# Minibinder design against a Rhizorhabdus antibiotic biosynthesis monooxygenase

Target sequence: MVYVVAELSVRPGTEAEFEAVAAELMQEVRAREPEVQLYQFTKIRGRDGVYRVIERYASEAALEKHMAEPHLRAAMEKMGPLLAARPQLEKCDPVGVA

Starting minibinder: MSEEEKKRLRMMAAGLKFVRNLFEQGFLTRKKVAEYIEEMKKKKPELSPEAAEALKELEEALNQ

Co-folded model of the target and the binder:
Amino acid sequence: MVYVVAELSVRPGTEAEFEAVAAELMQEVRAREPEVQLYQFTKIRGRDGVYRVIERYASEAALEKHMAEPHLRAAMEKMGPLLAARPQLEKCDPVGVA
Amino acid sequence: MSEEEKKRLRMMAAGLKFVRNLFEQGFLTRKKVAEYIEEMKKKKPELSPEAAEALKELEEALNQ
């Protein structure tokens, strides 16, 4: 089991378009990738235009497969022009007793 | 150039930059990036200067 936390920042005024692409991506991941256990875009309260994507994968293999999916690439092509900064991603292990 | 064509060119550059970002942050293997580049090149796309630079930077990252 592996977690990923991503941070995405968007240009002012692009939030609605970004969130629409994010909703489509979440639907595709949930429909096509059963080994992705959690995949949720979230808004940081009080910080307009800053999002955290909270992700959990059953395995390293599931993460690697997801990162190569054509529907992820398509979403990123649409999101890229909306971003204010390069996305940052971190792999995280769970803390405590599993 | 139409607005739709301009949008397509920006999206292609953005896709290449995102693939490079994932590779550099350890989320894609060299093999997967190489496969993406080959699949993209088989389509013989017309590349804007921005997309051409993004592709060059991605190929250079693979050779590091």
């Amino acid at each position: 089991m592996v977690y990923v936390v991503a941070e995405l920042s968007v240009r002012p005024g692009t939030e609605a378009e970004f969130e629409a692409v994010a909703a489509e991506l979440m639907q595709e991941v949930r429909a096509r990738e059963p080994e992705v256990q959690l995949y949720q875009f979230t808004k940081i309260r009080g910080r307009d235009g800053v999002y955290r994507v909270i992700e959990r994968y059953a395995s390293e293999a599931a993460l690697e497969k997801h990162m190569a999916e054509p529907h992820l690439r398509a979403a990123m092509e649409k999101m890229g022009p909306l971003l204010a900064a390069r996305p940052q991603l971190e792999k995280c292990d769970p803390v405590g007793v599993a | 150039m139409s607005e739709e064509e301009k949008k397509r060119l920006r999206m292609m550059a953005a896709g290449l930059k995102f693939v490079r970002n994932l590779f550099e942050q350890g989320f894609l293997t060299r093999k997967k990036v190489a496969e993406y580049i080959e699949e993209m090149k088989k389509k013989k796309p017309e590349l804007s200067p921005e997309a051409a630079e993004a592709l060059k930077e991605l190929e250079e990252a693979l050779n590091q």

All structures and effects described here were computed, and no binding measurements were used.

## Round 1: G15H/F27Y

Predicted binding after G15H/F27Y was far worse than that of the reference (the best design so far, here the starting one). No reliable complex emerged. The binder's loop residue Phe27 had rested against the target's Val4, Leu63, Met67, Leu89, Glu90 and Lys91, while binder Gly15 grazed target Glu77. A hydroxyl may have suited that largely nonpolar patch poorly, or histidine may have crowded the first helix.

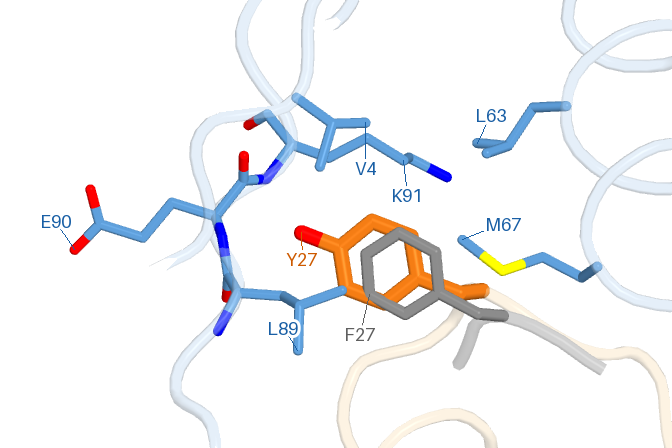
F27Y beside target Val4, Leu63, Met67 and Leu89, with the old side chain gray, the new one orange and target residues blue. Dashes in these pictures mark polar contacts in a single prediction; the discussion ignores those that don't recur across predictions.

## Round 2: Q25L/L28E

Once Q25L/L28E was introduced, the modelled interaction weakened sharply, and the binder's placement became uncertain. Binder Gln25 had hydrogen-bonded to the backbone of target Pro87 and Leu89, which a leucine side chain cannot do. Binder Leu28 had leaned on target Met67 and Ala68, nonpolar partners ill suited to glutamate. Either change could explain the drop.

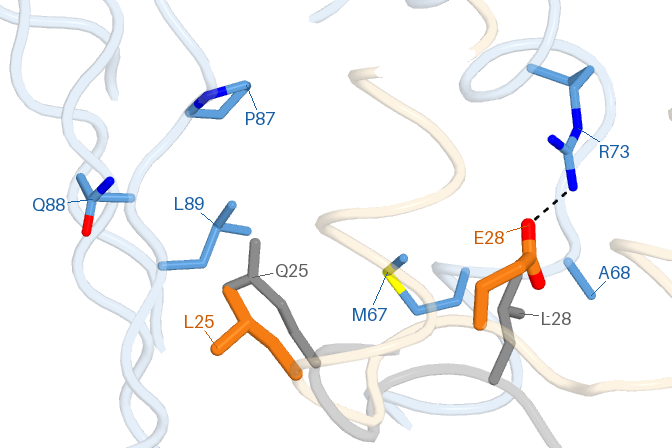
Q25L/L28E with target Met67, Ala68, Pro87 and Leu89.

## Round 3: M12L/R20K/K32E

Relative to the reference, M12L/R20K/K32E seemed to strongly disfavor complex formation in the predictions, leaving no dependable pose. In the binder, Met12 had made no lasting contact, Arg20 had only brushed target Arg86, and Lys32 had touched target Ala68. These modest contacts did not explain so large a loss, though the charge reversal at 32 was the most drastic change.

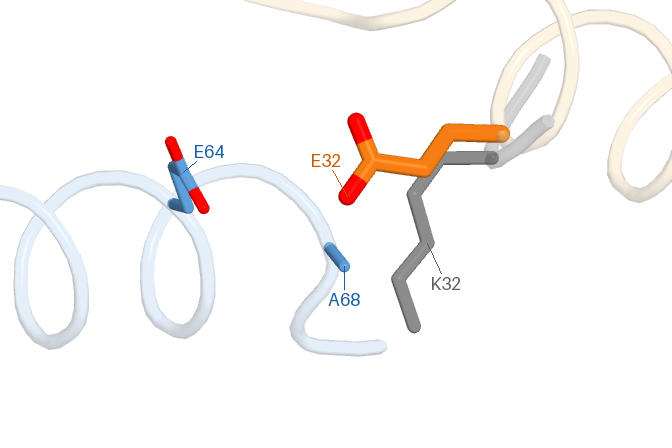
K32E with target Glu64 and Ala68.

## Round 4: A14S/L22N

Predicted binding under A14S/L22N was impaired. Binder Ser14 kept alanine's contact with target Gly80 and added Pro81. Binder Asn22 still met target Met67 but lost Leu89, which leucine had reached. Elsewhere, binder Phe18 gained target Met79, Gly80 and Leu83, and binder Leu28 left target Ala68. A polar amide between nonpolar side chains was a plausible cost, although the swaps were not separated.

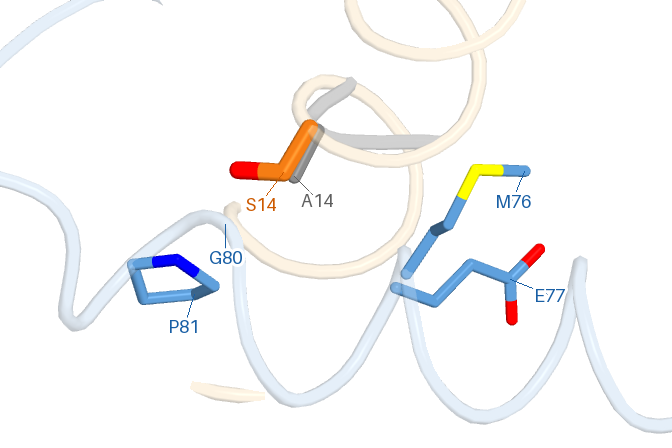
A14S with target Met76, Glu77, Gly80 and Pro81.

## Round 5: M11D/G26V/F27V

After M11D/G26V/F27V, computed binding was much worse than that of the reference, and no trustworthy pose was found. Binder Met11 had lain against target Glu77 and Lys78, where aspartate might be repelled by the glutamate. The backbone of binder Gly26 had hydrogen-bonded to target Lys91. Branched valines may have distorted this loop, and the one at 27 probably could not fill the ring's space.

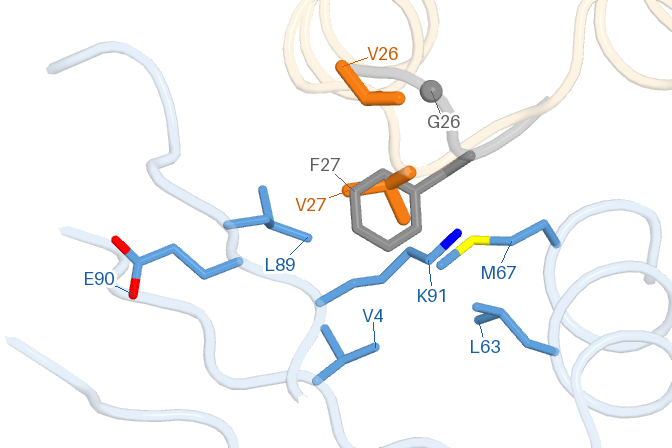
G26V/F27V with target Val4, Leu63, Met67, Leu89 and Lys91.

## Round 6: A14S/F18L/Y36W

With A14S/F18L/Y36W in place, the predicted interaction weakened. Binder Ser14 again added target Pro81, and binder Trp36 lay on target Arg73 as tyrosine had. Binder Leu18 kept target Met76 and also reached Gly80, Leu83 and Pro87. Binder Leu22 gained target Met76, but binder Phe27 lost target Leu63 and binder Leu28 lost target Ala68. Looser packing of the loop may have outweighed the new contacts.

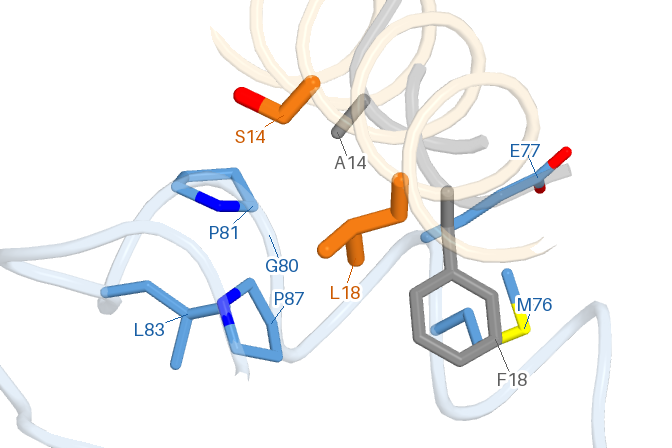
A14S/F18L with target Met76, Gly80, Pro81, Leu83 and Pro87.

## Round 7: F18L/L22K

F18L/L22K appeared to disfavor the modelled complex heavily compared with the reference, and the binder had no reliable placement. Binder Phe18 had contacted target Met76, and binder Leu22 had contacted target Met67 and Leu89. Since Leu18 had been compatible with a defined complex in round 6, suspicion fell on Lys22, whose charge would be costly to bury.

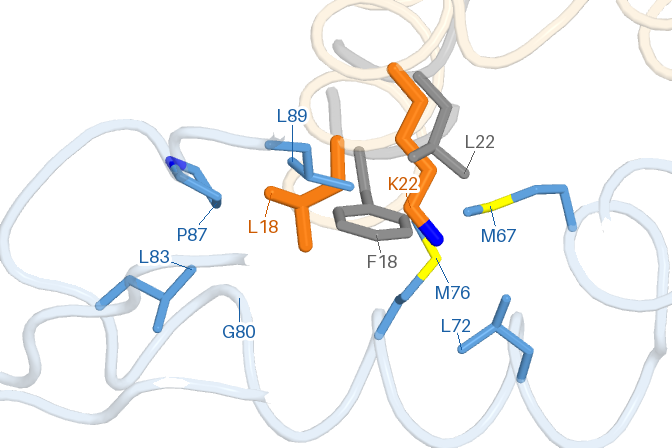
F18L/L22K with target Met67, Met76, Leu83 and Leu89.

## Round 8: A14V/K32R

Under A14V/K32R, computed binding was impaired. Binder Val14 touched target Glu77 and Pro81 in place of Gly80, and binder Met11 lost target Lys78. Binder Arg32 kept target Ala68 and added a salt bridge to Glu64, yet the design still fell behind. Valine's bulk may have kept the binder's helix from nestling against the target's glycine.

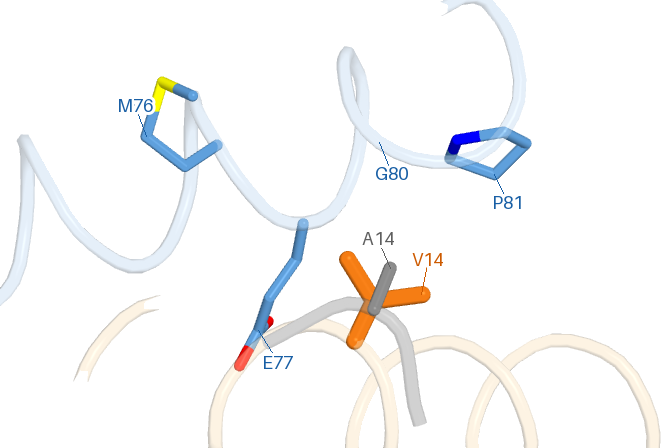
A14V with target Met76, Glu77, Gly80 and Pro81.

## Round 9: F18M/E24T/F27Y

Binding after F18M/E24T/F27Y was predicted to be far worse than that of the reference, with no credible pose. The swaps removed the binder's ring on target Met76, removed the charge that paired with target Arg86, and added a hydroxyl to the ring near target Val4 and Leu89. Tyr27 had now accompanied a large loss twice, though never alone.

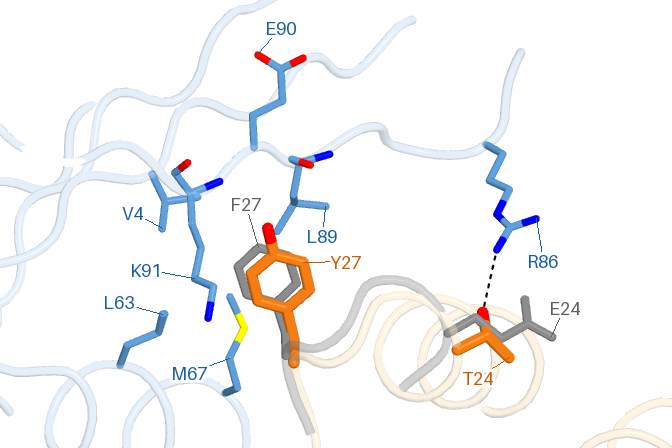
E24T/F27Y with target Arg86, Val4, Leu63, Met67 and Leu89.

## Round 10: M11N/F27E

Once M11N/F27E was made, the computed interaction weakened greatly, and no settled complex was obtained. Asparagine offered less nonpolar surface to target Glu77 and Lys78 than binder Met11 had. Glutamate at binder position 27 seemed the likelier problem, as it brought a charge to the greasy surface of target Val4, Leu63, Met67 and Leu89.

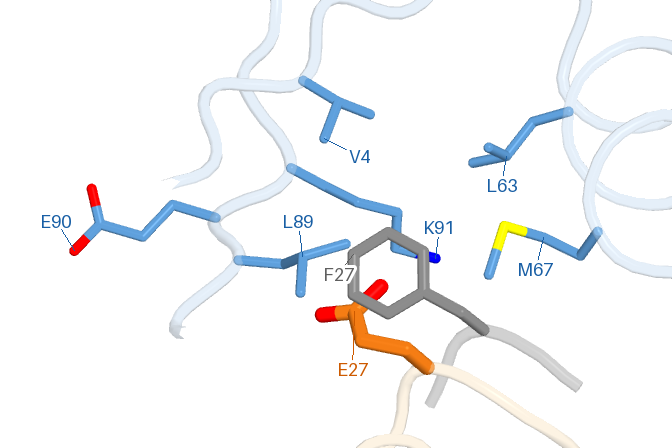
F27E with target Val4, Leu63, Met67, Leu89, Glu90 and Lys91.

## Round 11: F27L/L28F/S48D

Relative to the reference, F27L/L28F/S48D seemed to strongly disfavor the predicted complex. Binder Leu27 retained only target Leu89 and Lys91, and binder Phe28 kept target Met67 but lost Ala68. Binder position 48 stayed out of contact. Binder Thr29 picked up target Glu64, while binder Asn21 lost its hydrogen bond to target Arg86. Moving the ring along the loop apparently left its former site underfilled.

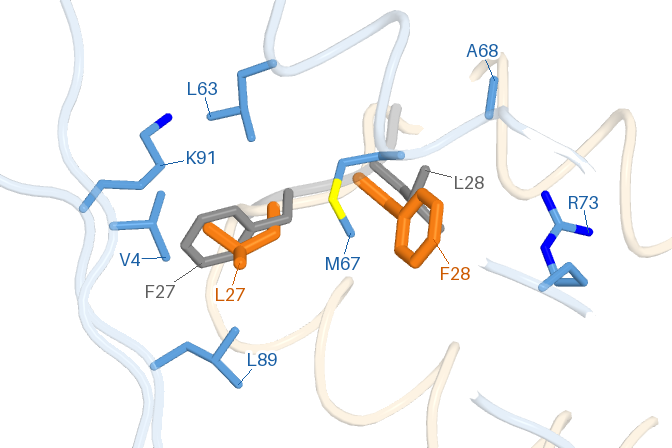
F27L/L28F with target Val4, Leu63, Met67, Ala68, Leu89 and Lys91.

## Round 12: F18W/N21A

Predicted binding under F18W/N21A was greatly improved, and this design became the reference. Where binder Phe18 had touched only target Met76, Trp18 spread across Leu8, Met76, Met79, Gly80, Leu83 and Pro87. Binder Ala21 still leaned on target Arg86 but gave up asparagine's hydrogen bonds to Arg86 and the Pro87 backbone. Binder Leu22 gained target Met76, and binder Leu28 lost target Ala68.

The larger ring probably filled a nonpolar hollow, while alanine may have made room and steadied the helix. The credit belonged to the pair.

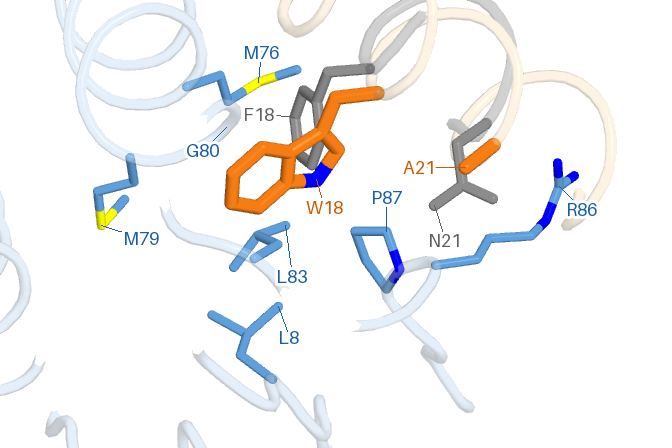
F18W/N21A with target Leu8, Met76, Met79, Gly80, Leu83, Arg86 and Pro87.

## Round 13: V19A/E24I/G26N

After V19A/E24I/G26N, expected binding was far worse than that of the new reference. Binder Val19 had pressed on target Arg73, whereas alanine only skimmed Met76. Binder Ile24 lost glutamate's salt bridge to target Arg86, and binder Asn26 kept the backbone hydrogen bond to target Lys91. A new salt bridge from binder Glu39 to target Arg73 apparently did not make up for the lost packing and charge pairing.

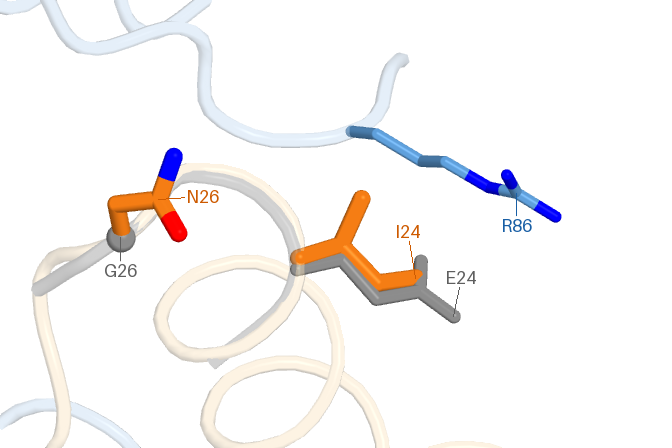
E24I/G26N with target Arg86.

## Round 14: W18F/L22F/F27L

When W18F/L22F/F27L was introduced, the modelled interaction weakened sharply. Binder Phe18 and Phe22 touched the same target residues as their predecessors, and binder Leu27 lost only target Glu90. Contacts alone therefore explained little. The fit may have been poorer, with less bulk at 18 and 27 and a rigid ring at 22.

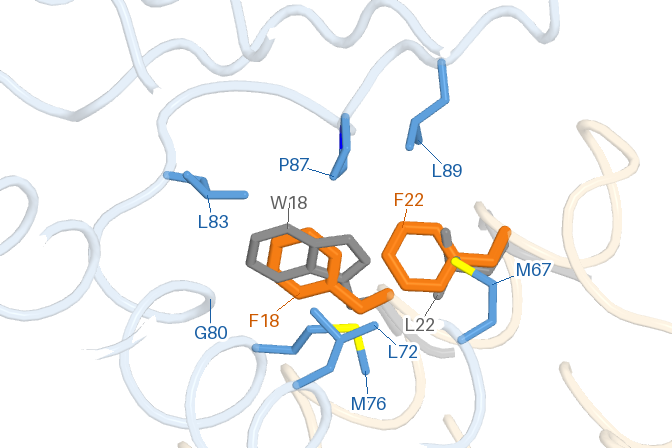
W18F/L22F with target Met67, Met76, Gly80, Leu83, Pro87 and Leu89.

## Round 15: L9A/T29S/K32T

Compared with the reference, L9A/T29S/K32T seemed to favor complex formation in the predictions, and it was carried forward as the next reference. Binder positions 9 and 29 made no persistent target contact before or after, and binder Thr32 touched target Ala68 just as lysine had. The contacts offered no explanation for the gain.

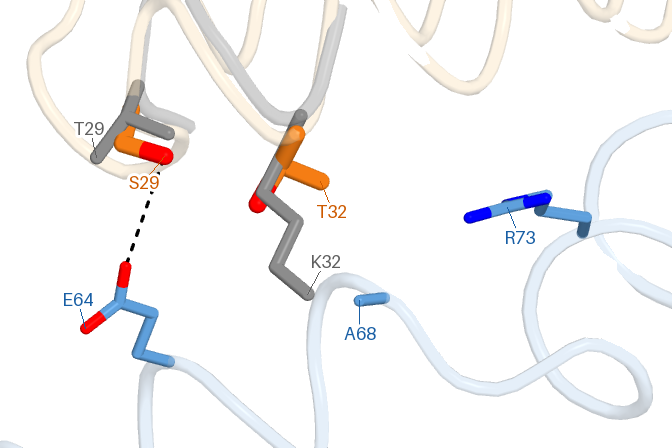
T29S/K32T with target Glu64, Ala68 and Arg73.

## Round 16: M11Q/A14G

Predicted binding under M11Q/A14G was roughly preserved, and the reference stayed unchanged. Binder Gln11 kept target Glu77 and Lys78 and added Pro81. Binder Gly14 only grazed target Met76 and Gly80, whereas alanine had sat against Gly80 and Pro81. Binder Arg8 formed a salt bridge with target Glu77, and binder Arg10 reached target Pro81, perhaps offsetting the missing methyl group.

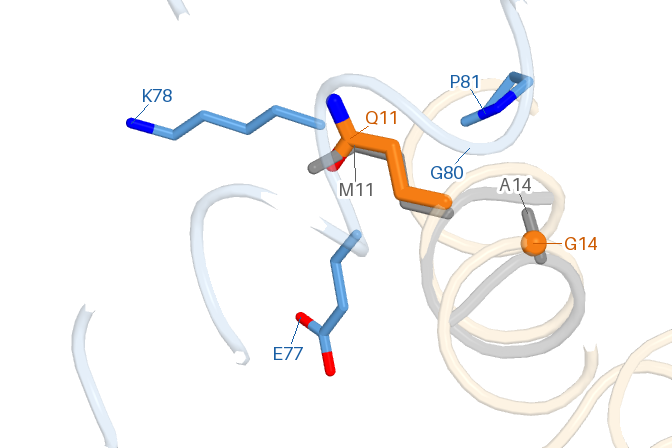
M11Q/A14G with target Glu77, Lys78, Gly80 and Pro81.

## Round 17: M11Q/F23L

Computed binding after M11Q/F23L was on par with that of the reference, which was retained. Binder Gln11 again met target Glu77, Lys78 and Pro81, and the salt bridge from binder Arg8 to target Glu77 recurred. Binder position 23 had no stable target contact with either side chain. Glutamine seemed a fair substitute for methionine beside these charged residues.

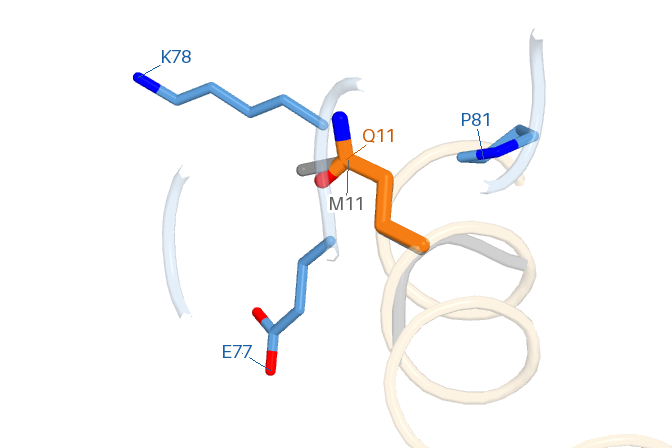
M11Q with target Glu77, Lys78 and Pro81.

## Final design: L9A/F18W/N21A/T29S/K32T

The best design combined the swaps of rounds 12 and 15. Its modelled interface was well defined, and its predicted binding was far better than at the start.

Final sequence: MSEEEKKRARMMAAGLKWVRALFEQGFLSRKTVAEYIEEMKKKKPELSPEAAEALKELEEALNQ

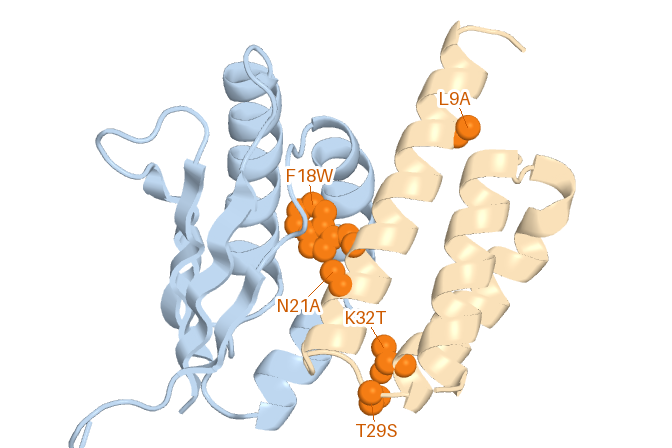
The final complex, with the target pale blue, the binder pale orange and side chains that differ from the start as orange spheres.

## What the target wants from a binder

The predictions favored a nonpolar core made from the binder's first helix and the following loop. Trp18, introduced with a small Ala21, covered the target surface around Leu8, Met76, Met79 and Leu83. Binder Leu22 spanned target Met67, Met76 and Leu89, and binder Phe27 covered target Val4, Leu63, Met67 and Leu89. Every design that replaced Leu22 or Phe27 fared worse, even with nonpolar substitutes, although other swaps always came along.

Around this core, the predictions favored keeping binder Glu24 opposite target Arg86, binder Gln25 at the backbone of target Pro87 and Leu89, and binder Gly26 beside target Lys91. Binder Leu28 stayed on target Met67, and binder Tyr36 on target Arg73. Binder position 14 seemed to suit alanine or glycine, position 11 accepted methionine or glutamine, and threonine served at 32.

The predictions argued against polar or charged side chains at binder positions 22 and 27, extra bulk at 14, and giving up the salt bridge at 24. Added contacts, even salt bridges, did not by themselves mean better predicted binding.